# Mutating a minibinder against a Rhizophagus aspartic peptidase domain-containing protein

Target sequence: MVFVNCVVEENIPIKASIDTSADVNCISQKHISELGVSYHDENNSIKTLDASYSTLGKVNLHISFNDGKKHKSTPGEFIVVGPDWPEPELILGGPWFQESGATLDIRNSKLLLDNNFAIPFKEVKYEPNAK

Starting binder sequence: QKKYSEKEDKKVLEKAEEFKDELIEWYEKGGSDDEFYKLHKRVMTYFRKNKGMSEETRKVFDLLRNLMIKLEKLKKRQ

Modelled complex:
Amino acid sequence: MVFVNCVVEENIPIKASIDTSADVNCISQKHISELGVSYHDENNSIKTLDASYSTLGKVNLHISFNDGKKHKSTPGEFIVVGPDWPEPELILGGPWFQESGATLDIRNSKLLLDNNFAIPFKEVKYEPNAK
Amino acid sequence: QKKYSEKEDKKVLEKAEEFKDELIEWYEKGGSDDEFYKLHKRVMTYFRKNKGMSEETRKVFDLLRNLMIKLEKLKKRQ
């Protein structure tokens, strides 16, 4: 599992999981509550390898990055997941990649947001949550 | 127990209008990305400090936040 450091709504520093194959972007309700923003209340479900999980709604958020010299912010639509969600608390999925135009430089372990804007991977996990 | 002060809530609404005016000015002048992110941070920081606002005032803040997203996207298309 690949992570990058980012900031949600210019306020909450967090590690985002990078998953280009995910059909949705996800964020934990915990962070939405901390931000104090509202979300569109739609009860749906998300199917994982282990189970189906209820979702609470949708929210538009900015996810921003700093490479030590420049700041870049990207908007996206995120599915709000409950506090019992066992996956990473913030997932940047396929929809985020399509909207942002971001790409992965696997050879150099970087997330590319622009020709001259790259964010290093922070962590690679191979041990999934055994819940 | 009362969840918000009406006097403080009005101040939050007035501040939201001020932020909206700054945002519109930024958009109209073709402002920089750096100016946008600093404004965005000021908006979110203010909002988090005033968590006791009414639901109606929270909706105004949500509209402001969504307007920020919309105008940023429109600027990128130009």

All structures and binding effects here were computed rather than measured, and may be mistaken.

1. Per the model, M44K/F47L probably impaired recognition of the target. On the binder's second helix, Met44 had rested against target Glu9 and Asn11, and Phe47 against target Gly36. The mutant could not be placed reliably, so its contacts were unknown. Lysine may have put a charge where nonpolar packing was preferred, but the two mutations could not be separated. The starting design remained the baseline.

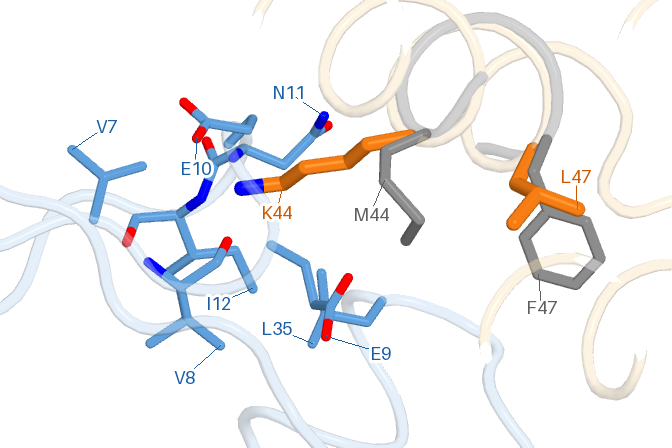
M44K/F47L near target Glu9, Asn11 and Leu35, with old side chains gray, new ones orange and target residues blue. In every panel, a dashed line is a polar contact in that particular model; some don't hold up in repeat predictions, and the text doesn't count them.

2. According to the structural model, H40D/R48Y/R58K decreased binding. Binder His40 had hydrogen-bonded to target Glu9, Arg48 had engaged target Asn11 and Glu34, and Arg58 had bonded to the target's Gly36 backbone. No dependable complex emerged. Aspartate beside glutamates invites repulsion and tyrosine cannot form a salt bridge, so either could have contributed.

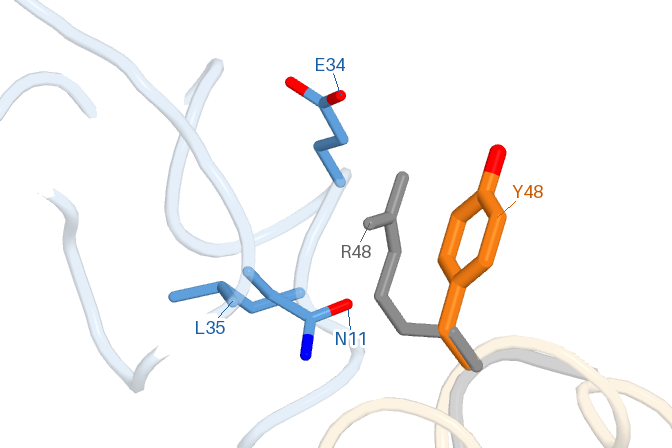
R48Y beside target Asn11, Glu34 and Leu35.

3. The Y37W/M44F mutant's predicted affinity sank below the baseline. Binder Tyr37 had lain against target Glu10 and His71, with Met44 two turns further along the helix. The new binding arrangement was uncertain. Both replacements were bulky rings, and phenylalanine perhaps could not mould itself to the surface as flexible methionine had.

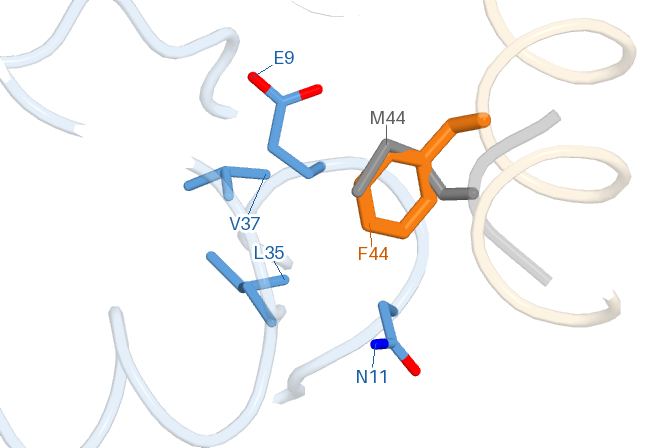
M44F among target Glu9, Asn11, Leu35 and Val37.

4. R48W/R65V left the design a weaker binder in the prediction, with no clear docking position. Binder Arg48 had formed a salt bridge with target Glu34. Arg65, on the third helix, had formed one with target Glu9 while also bonding to the Asn60 backbone. Neither uncharged replacement could reproduce those pairings, which probably explained the decline.

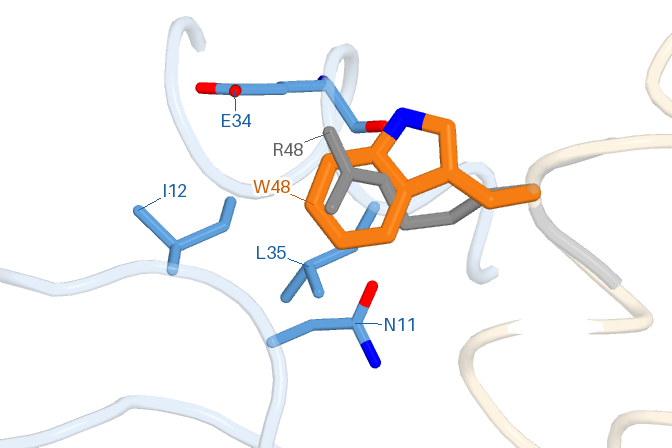
R48W near target Asn11, Ile12, Glu34 and Leu35.

5. K41Y/I69E/E72F was expected to lower affinity. Binder Lys41 had touched target Glu10, Ile69 had covered target Asn60 and His62, and Glu72 had hydrogen-bonded to that histidine. The mutant's placement was unresolved. Putting a charge at a packing position, and a nonpolar ring at a hydrogen-bonding one, plausibly mismatched both.

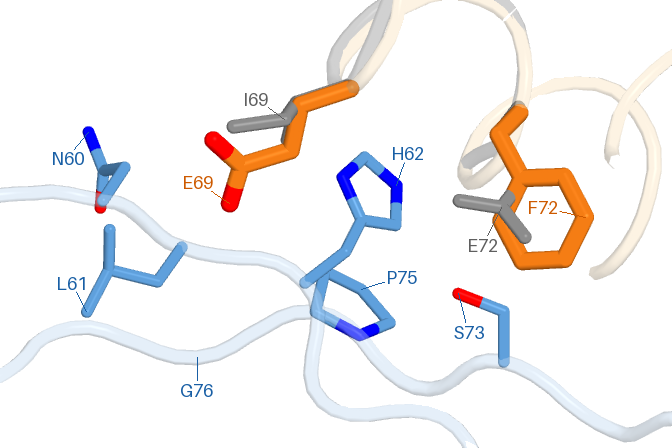
I69E/E72F facing target Asn60, His62 and Pro75.

6. Owing to K73I, the modelled complex weakened and lost its defined geometry. Binder Lys73, late in the third helix, had leaned on target Pro75 and formed a salt bridge with target Glu99. Isoleucine offered nonpolar surface but neither the reach nor the charge. As the only mutation, it suggested that the salt bridge mattered.

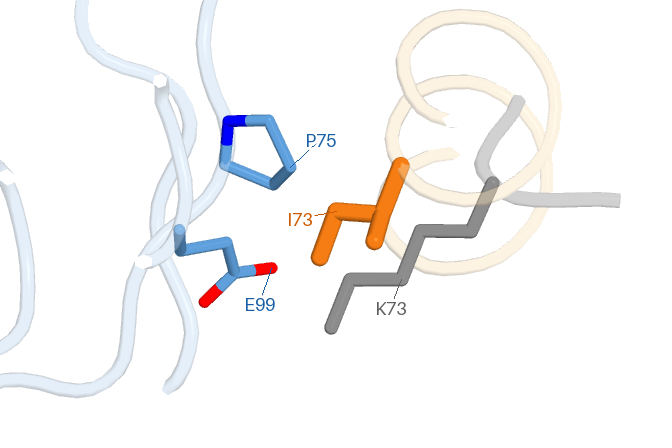
K73I near target Pro75 and Glu99.

7. Per the model, R65W/E72H probably impaired recognition. Binder Arg65 had linked target Glu9, Val37 and Asn60, while Glu72 had bonded to target His62. No trustworthy structure showed what replaced these contacts. Tryptophan lacked the charge to pair with Glu9, a likely cost, although the histidine may have shared responsibility.

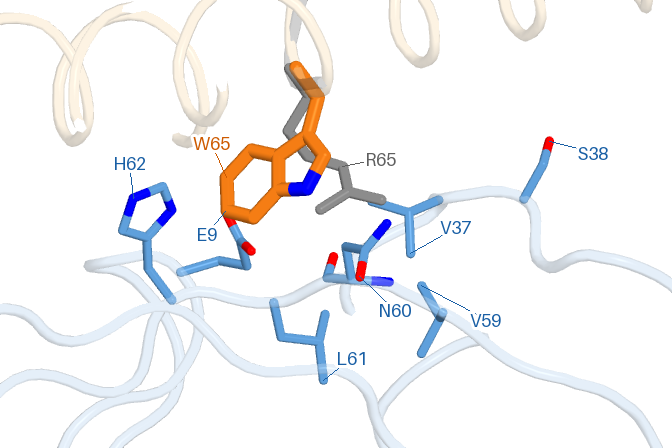
R65W amid target Glu9, Val37 and Asn60.

8. According to the structural model, E55D/K73R increased binding. Binder position 55 made no lasting target contact with either side chain. Arg73 gave up lysine's packing on target Pro75 but kept the Glu99 salt bridge, which its broad guanidinium group may have suited. Binder Ile69 now reached Pro75, and Tyr37 and Asn66 gained hydrogen bonds to target His71 and Asn60, respectively. Meanwhile, binder Met44 left target Asn11 and Arg48 lost its salt bridge. Neither mutation could be credited alone, and both entered the baseline.

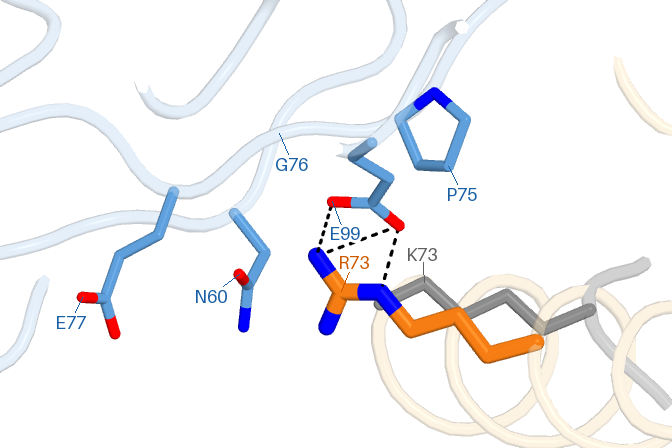
K73R beside target Pro75 and Glu99.

9. The D33W/D62M/E72N mutant's predicted affinity fell far below the new baseline, and its docking was uncertain. Binder Asp33 had only grazed target Lys72, but Asp62 had hydrogen-bonded to both the backbone and side chain of target Ser38. Methionine was a poor substitute for that carboxylate. Asparagine may also have been too short to keep binder Glu72's bond to target His62.

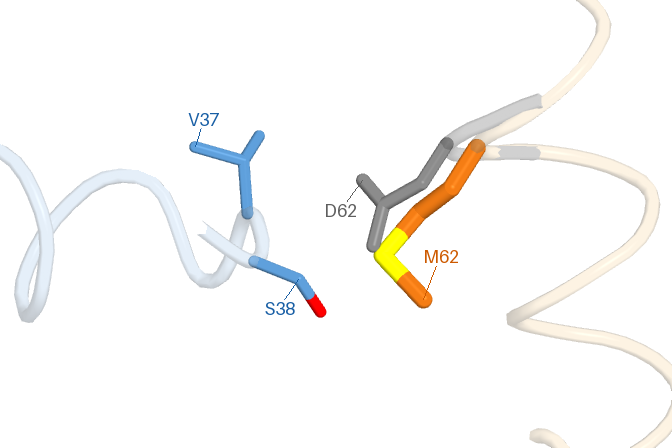
D62M next to target Val37 and Ser38.

10. E14K/F36R/F47V left the design a much stronger predicted binder. Binder position 14, on the first helix, stayed off the interface. Phe36 had rested on target His62, whereas Arg36 merely brushed target Glu10, His62 and Ser73. Val47 kept phenylalanine's contact with target Gly36 but not Val37. Binder Met44 now met target Asn11 and Leu35, and Arg48 recovered its Glu34 salt bridge, though Tyr37 lost its hydrogen bond and Glu72 its contact with target Pro75. The smaller valine perhaps let the second helix settle closer, but it was never tested alone. All three mutations joined the baseline.

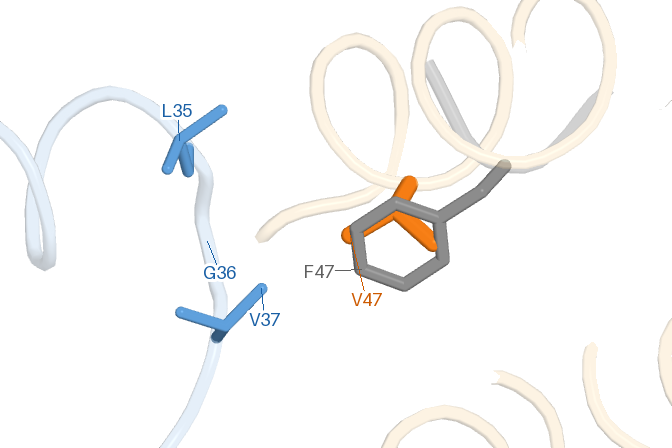
F47V beside target Leu35, Gly36 and Val37.

11. R48K/I69Y was expected to lower affinity sharply. Binder Lys48 still hydrogen-bonded to target Asn11, but lost arginine's packing on Asn11 and Leu35 and its bonds to Glu34. Tyr69 kept contact with target Asn60 and His62 but not Pro75. A new hydrogen bond from binder Arg36 to target Ser73 did not compensate. Positive charge alone apparently could not reproduce arginine's network.

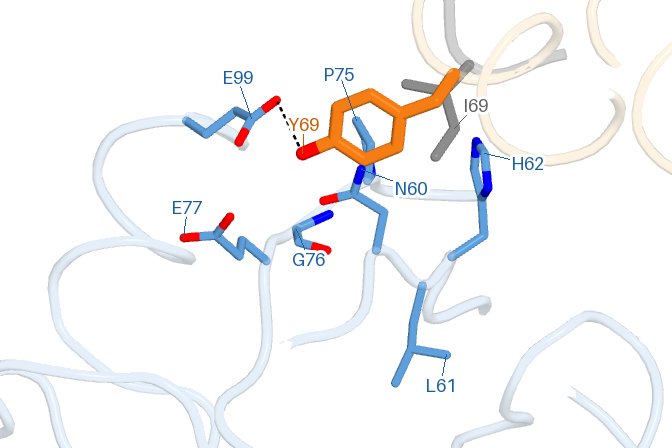
I69Y near target Asn60, His62 and Pro75.

12. Owing to H40T/R65Q, the modelled complex weakened greatly. Binder His40 and Arg65 had converged on target Glu9 from different helices, with His40 also lying against target Glu10 and His62. The mutant had no well-defined position. Threonine's shorter reach and glutamine's neutrality probably undermined the hold on Glu9 from both sides.

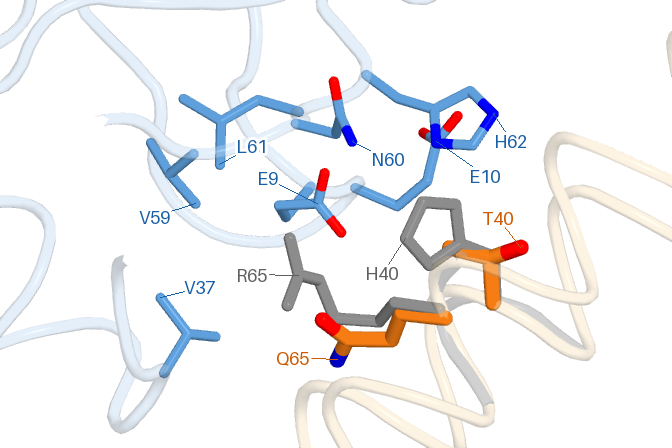
H40T/R65Q around target Glu9, Glu10 and His62.

13. Per the model, R36E/H40G/D62E probably impaired recognition severely. Binder Glu36 made no stable contact, and Gly40 only skimmed target Glu10, losing histidine's bond to Glu9. Glu62 bonded to target Ser38 and the target's own His40, but released the Ser38 backbone. Other contacts shifted, with binder Met44 trading target Asn11 for Val37 and Val47 leaving target Gly36. Glycine likely left a gap and loosened the helix, though any of the three could have contributed.

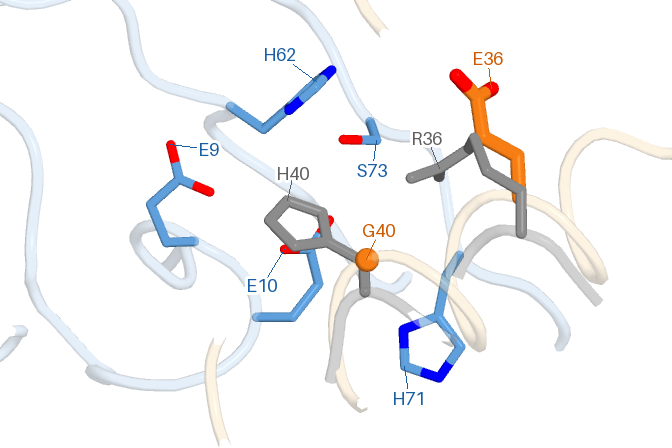
R36E/H40G facing target Glu9, Glu10 and His62.

14. According to the structural model, R48I/R65Q decreased binding substantially. Binder Ile48 still touched target Asn11 and Leu35 but made none of arginine's polar bonds. Gln65 hydrogen-bonded to target Glu9, without the salt bridge or the contacts with Val37 and Asn60. Binder Val47 also lost target Gly36. Each replacement did only part of an arginine's job, which apparently was not enough.

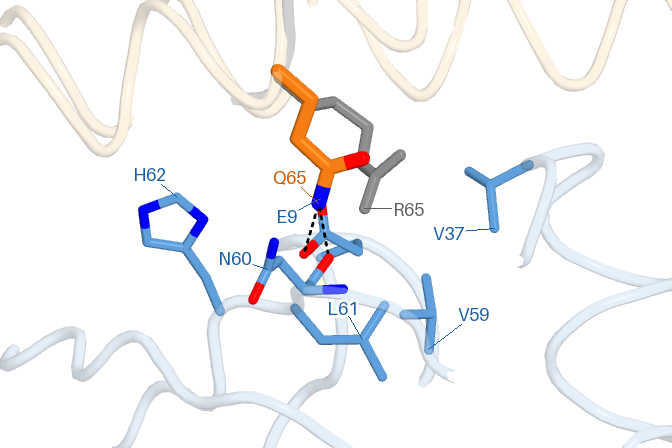
R65Q near target Glu9, Val37 and Asn60.

15. The D62E/R65Q/I69T mutant's predicted affinity sank far below the baseline. These successive turns of the binder's third helix had held target Ser38, Glu9 and the Asn60, His62 and Pro75 patch, respectively. The complex could not be modelled with confidence. A longer acid, a lost charge and a smaller, more polar side chain probably disturbed the whole stretch.

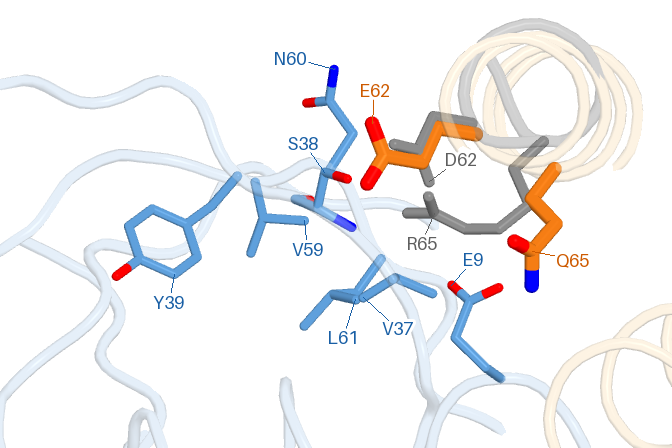
D62E/R65Q beside target Glu9, Val37 and Ser38.

16. K10L/K20R/V47R left the design a weaker predicted binder. Binder positions 10 and 20 stayed clear of the target. Where Val47 had rested on target Gly36, Arg47 bonded to its backbone and touched Val37, and binder Glu72 regained target Pro75. However, binder Met44 lost target Leu35, and Arg48 lost its Asn11 packing and Glu34 salt bridge. The new hydrogen bond may have come at its neighbours' expense.

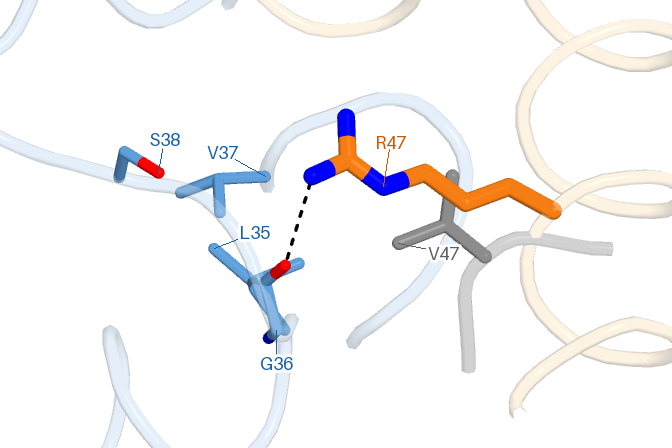
V47R next to target Leu35, Gly36 and Val37.

17. M44T was expected to lower affinity markedly, and the mutant found no convincing placement. Binder Met44 had spanned target Glu9, Asn11 and Leu35. Short, branched threonine probably could not fill that space. With lysine and phenylalanine also unsuccessful in combinations, the site seemed to prefer a long, flexible, nonpolar side chain.

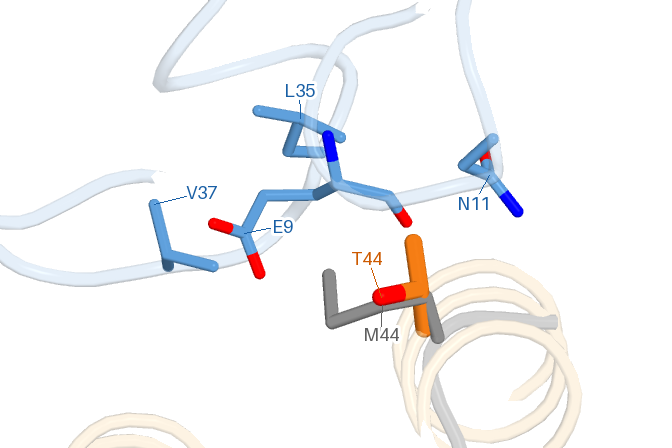
M44T among target Glu9, Asn11, Leu35 and Val37.

18. Owing to V60A, the modelled complex strengthened considerably. Neither residue at this third-helix position maintained contact with the target. Elsewhere, binder Tyr37 left target Glu10, met Ser73 and bonded to the His71 backbone, while binder Thr45 gained a hydrogen bond to target Asn11. Alanine favors helices more than valine does and may have improved the binder's fold, but the contacts did not reveal the cause. V60A was added to the baseline.

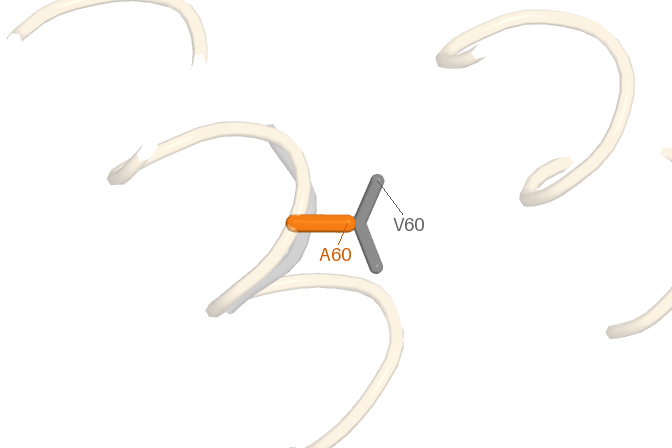
V60A, with no target residue close enough to be drawn.

19. Per the model, R73P probably impaired recognition badly, leaving the binding geometry undetermined. Binder Arg73 had formed the salt bridge with target Glu99. Proline removed that charge and, lacking a backbone NH, may also have distorted the helix. Like isoleucine earlier, it pointed to a need for a long, positive side chain.

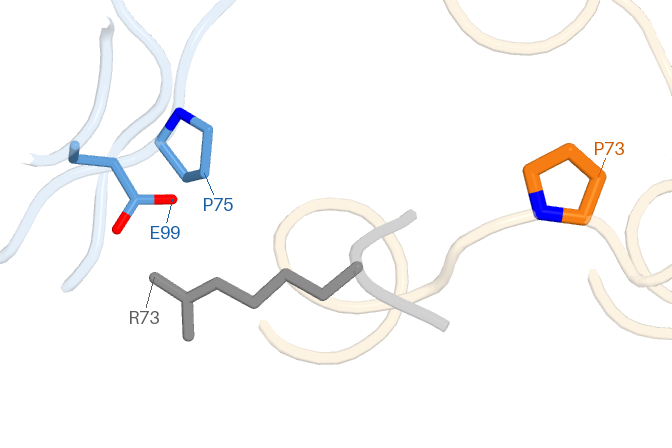
R73P near target Pro75 and Glu99.

The best design overall was mutant 18, carrying E14K/F36R/F47V/E55D/V60A/K73R. It had a confidently modelled interface and was predicted to bind far better than the start.

Final binder sequence: QKKYSEKEDKKVLKKAEEFKDELIEWYEKGGSDDERYKLHKRVMTYVRKNKGMSDETRKAFDLLRNLMIKLERLKKRQ

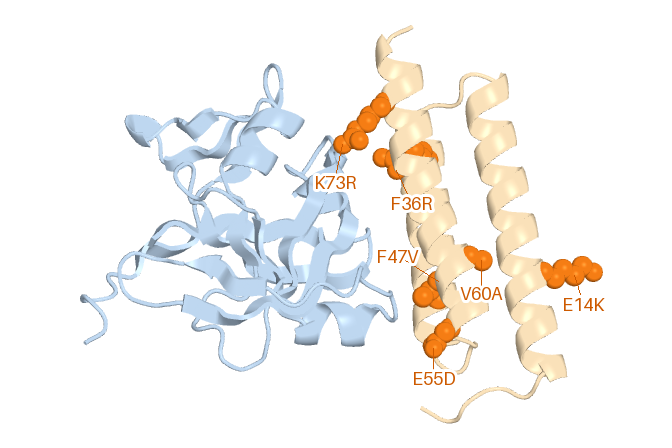
The final complex, with the target pale blue, the binder pale orange and side chains that differ from the start as orange spheres.

The predictions favored a binder whose second and third helices met the target's acidic residues with long, positive side chains: Arg48 for target Glu34, Arg65 for Glu9 and Arg73 for Glu99. Between them, they favored binder His40 bonding to target Glu9 and flexible Met44 lying across target Asn11 and Leu35. The best design also used compact Val47 against target Gly36, short, acidic Asp62 at target Ser38, and Ile69 and Glu72 for packing and hydrogen bonding around target His62, with Tyr37 against target His71. Away from the interface, alanine was preferred to valine at binder position 60.

The evidence was most direct at binder positions 44, 60 and 73, which were mutated singly; other preferences rested on combined mutations. The predictions argued against neutralizing the three arginines, shortening His40 or Met44, placing bulky rings at binder positions 44, 48, 65 or 69, and putting proline at position 73. Even conservative swaps such as R48K and D62E appeared only in mutants predicted to bind less well, suggesting that reach and shape mattered alongside charge.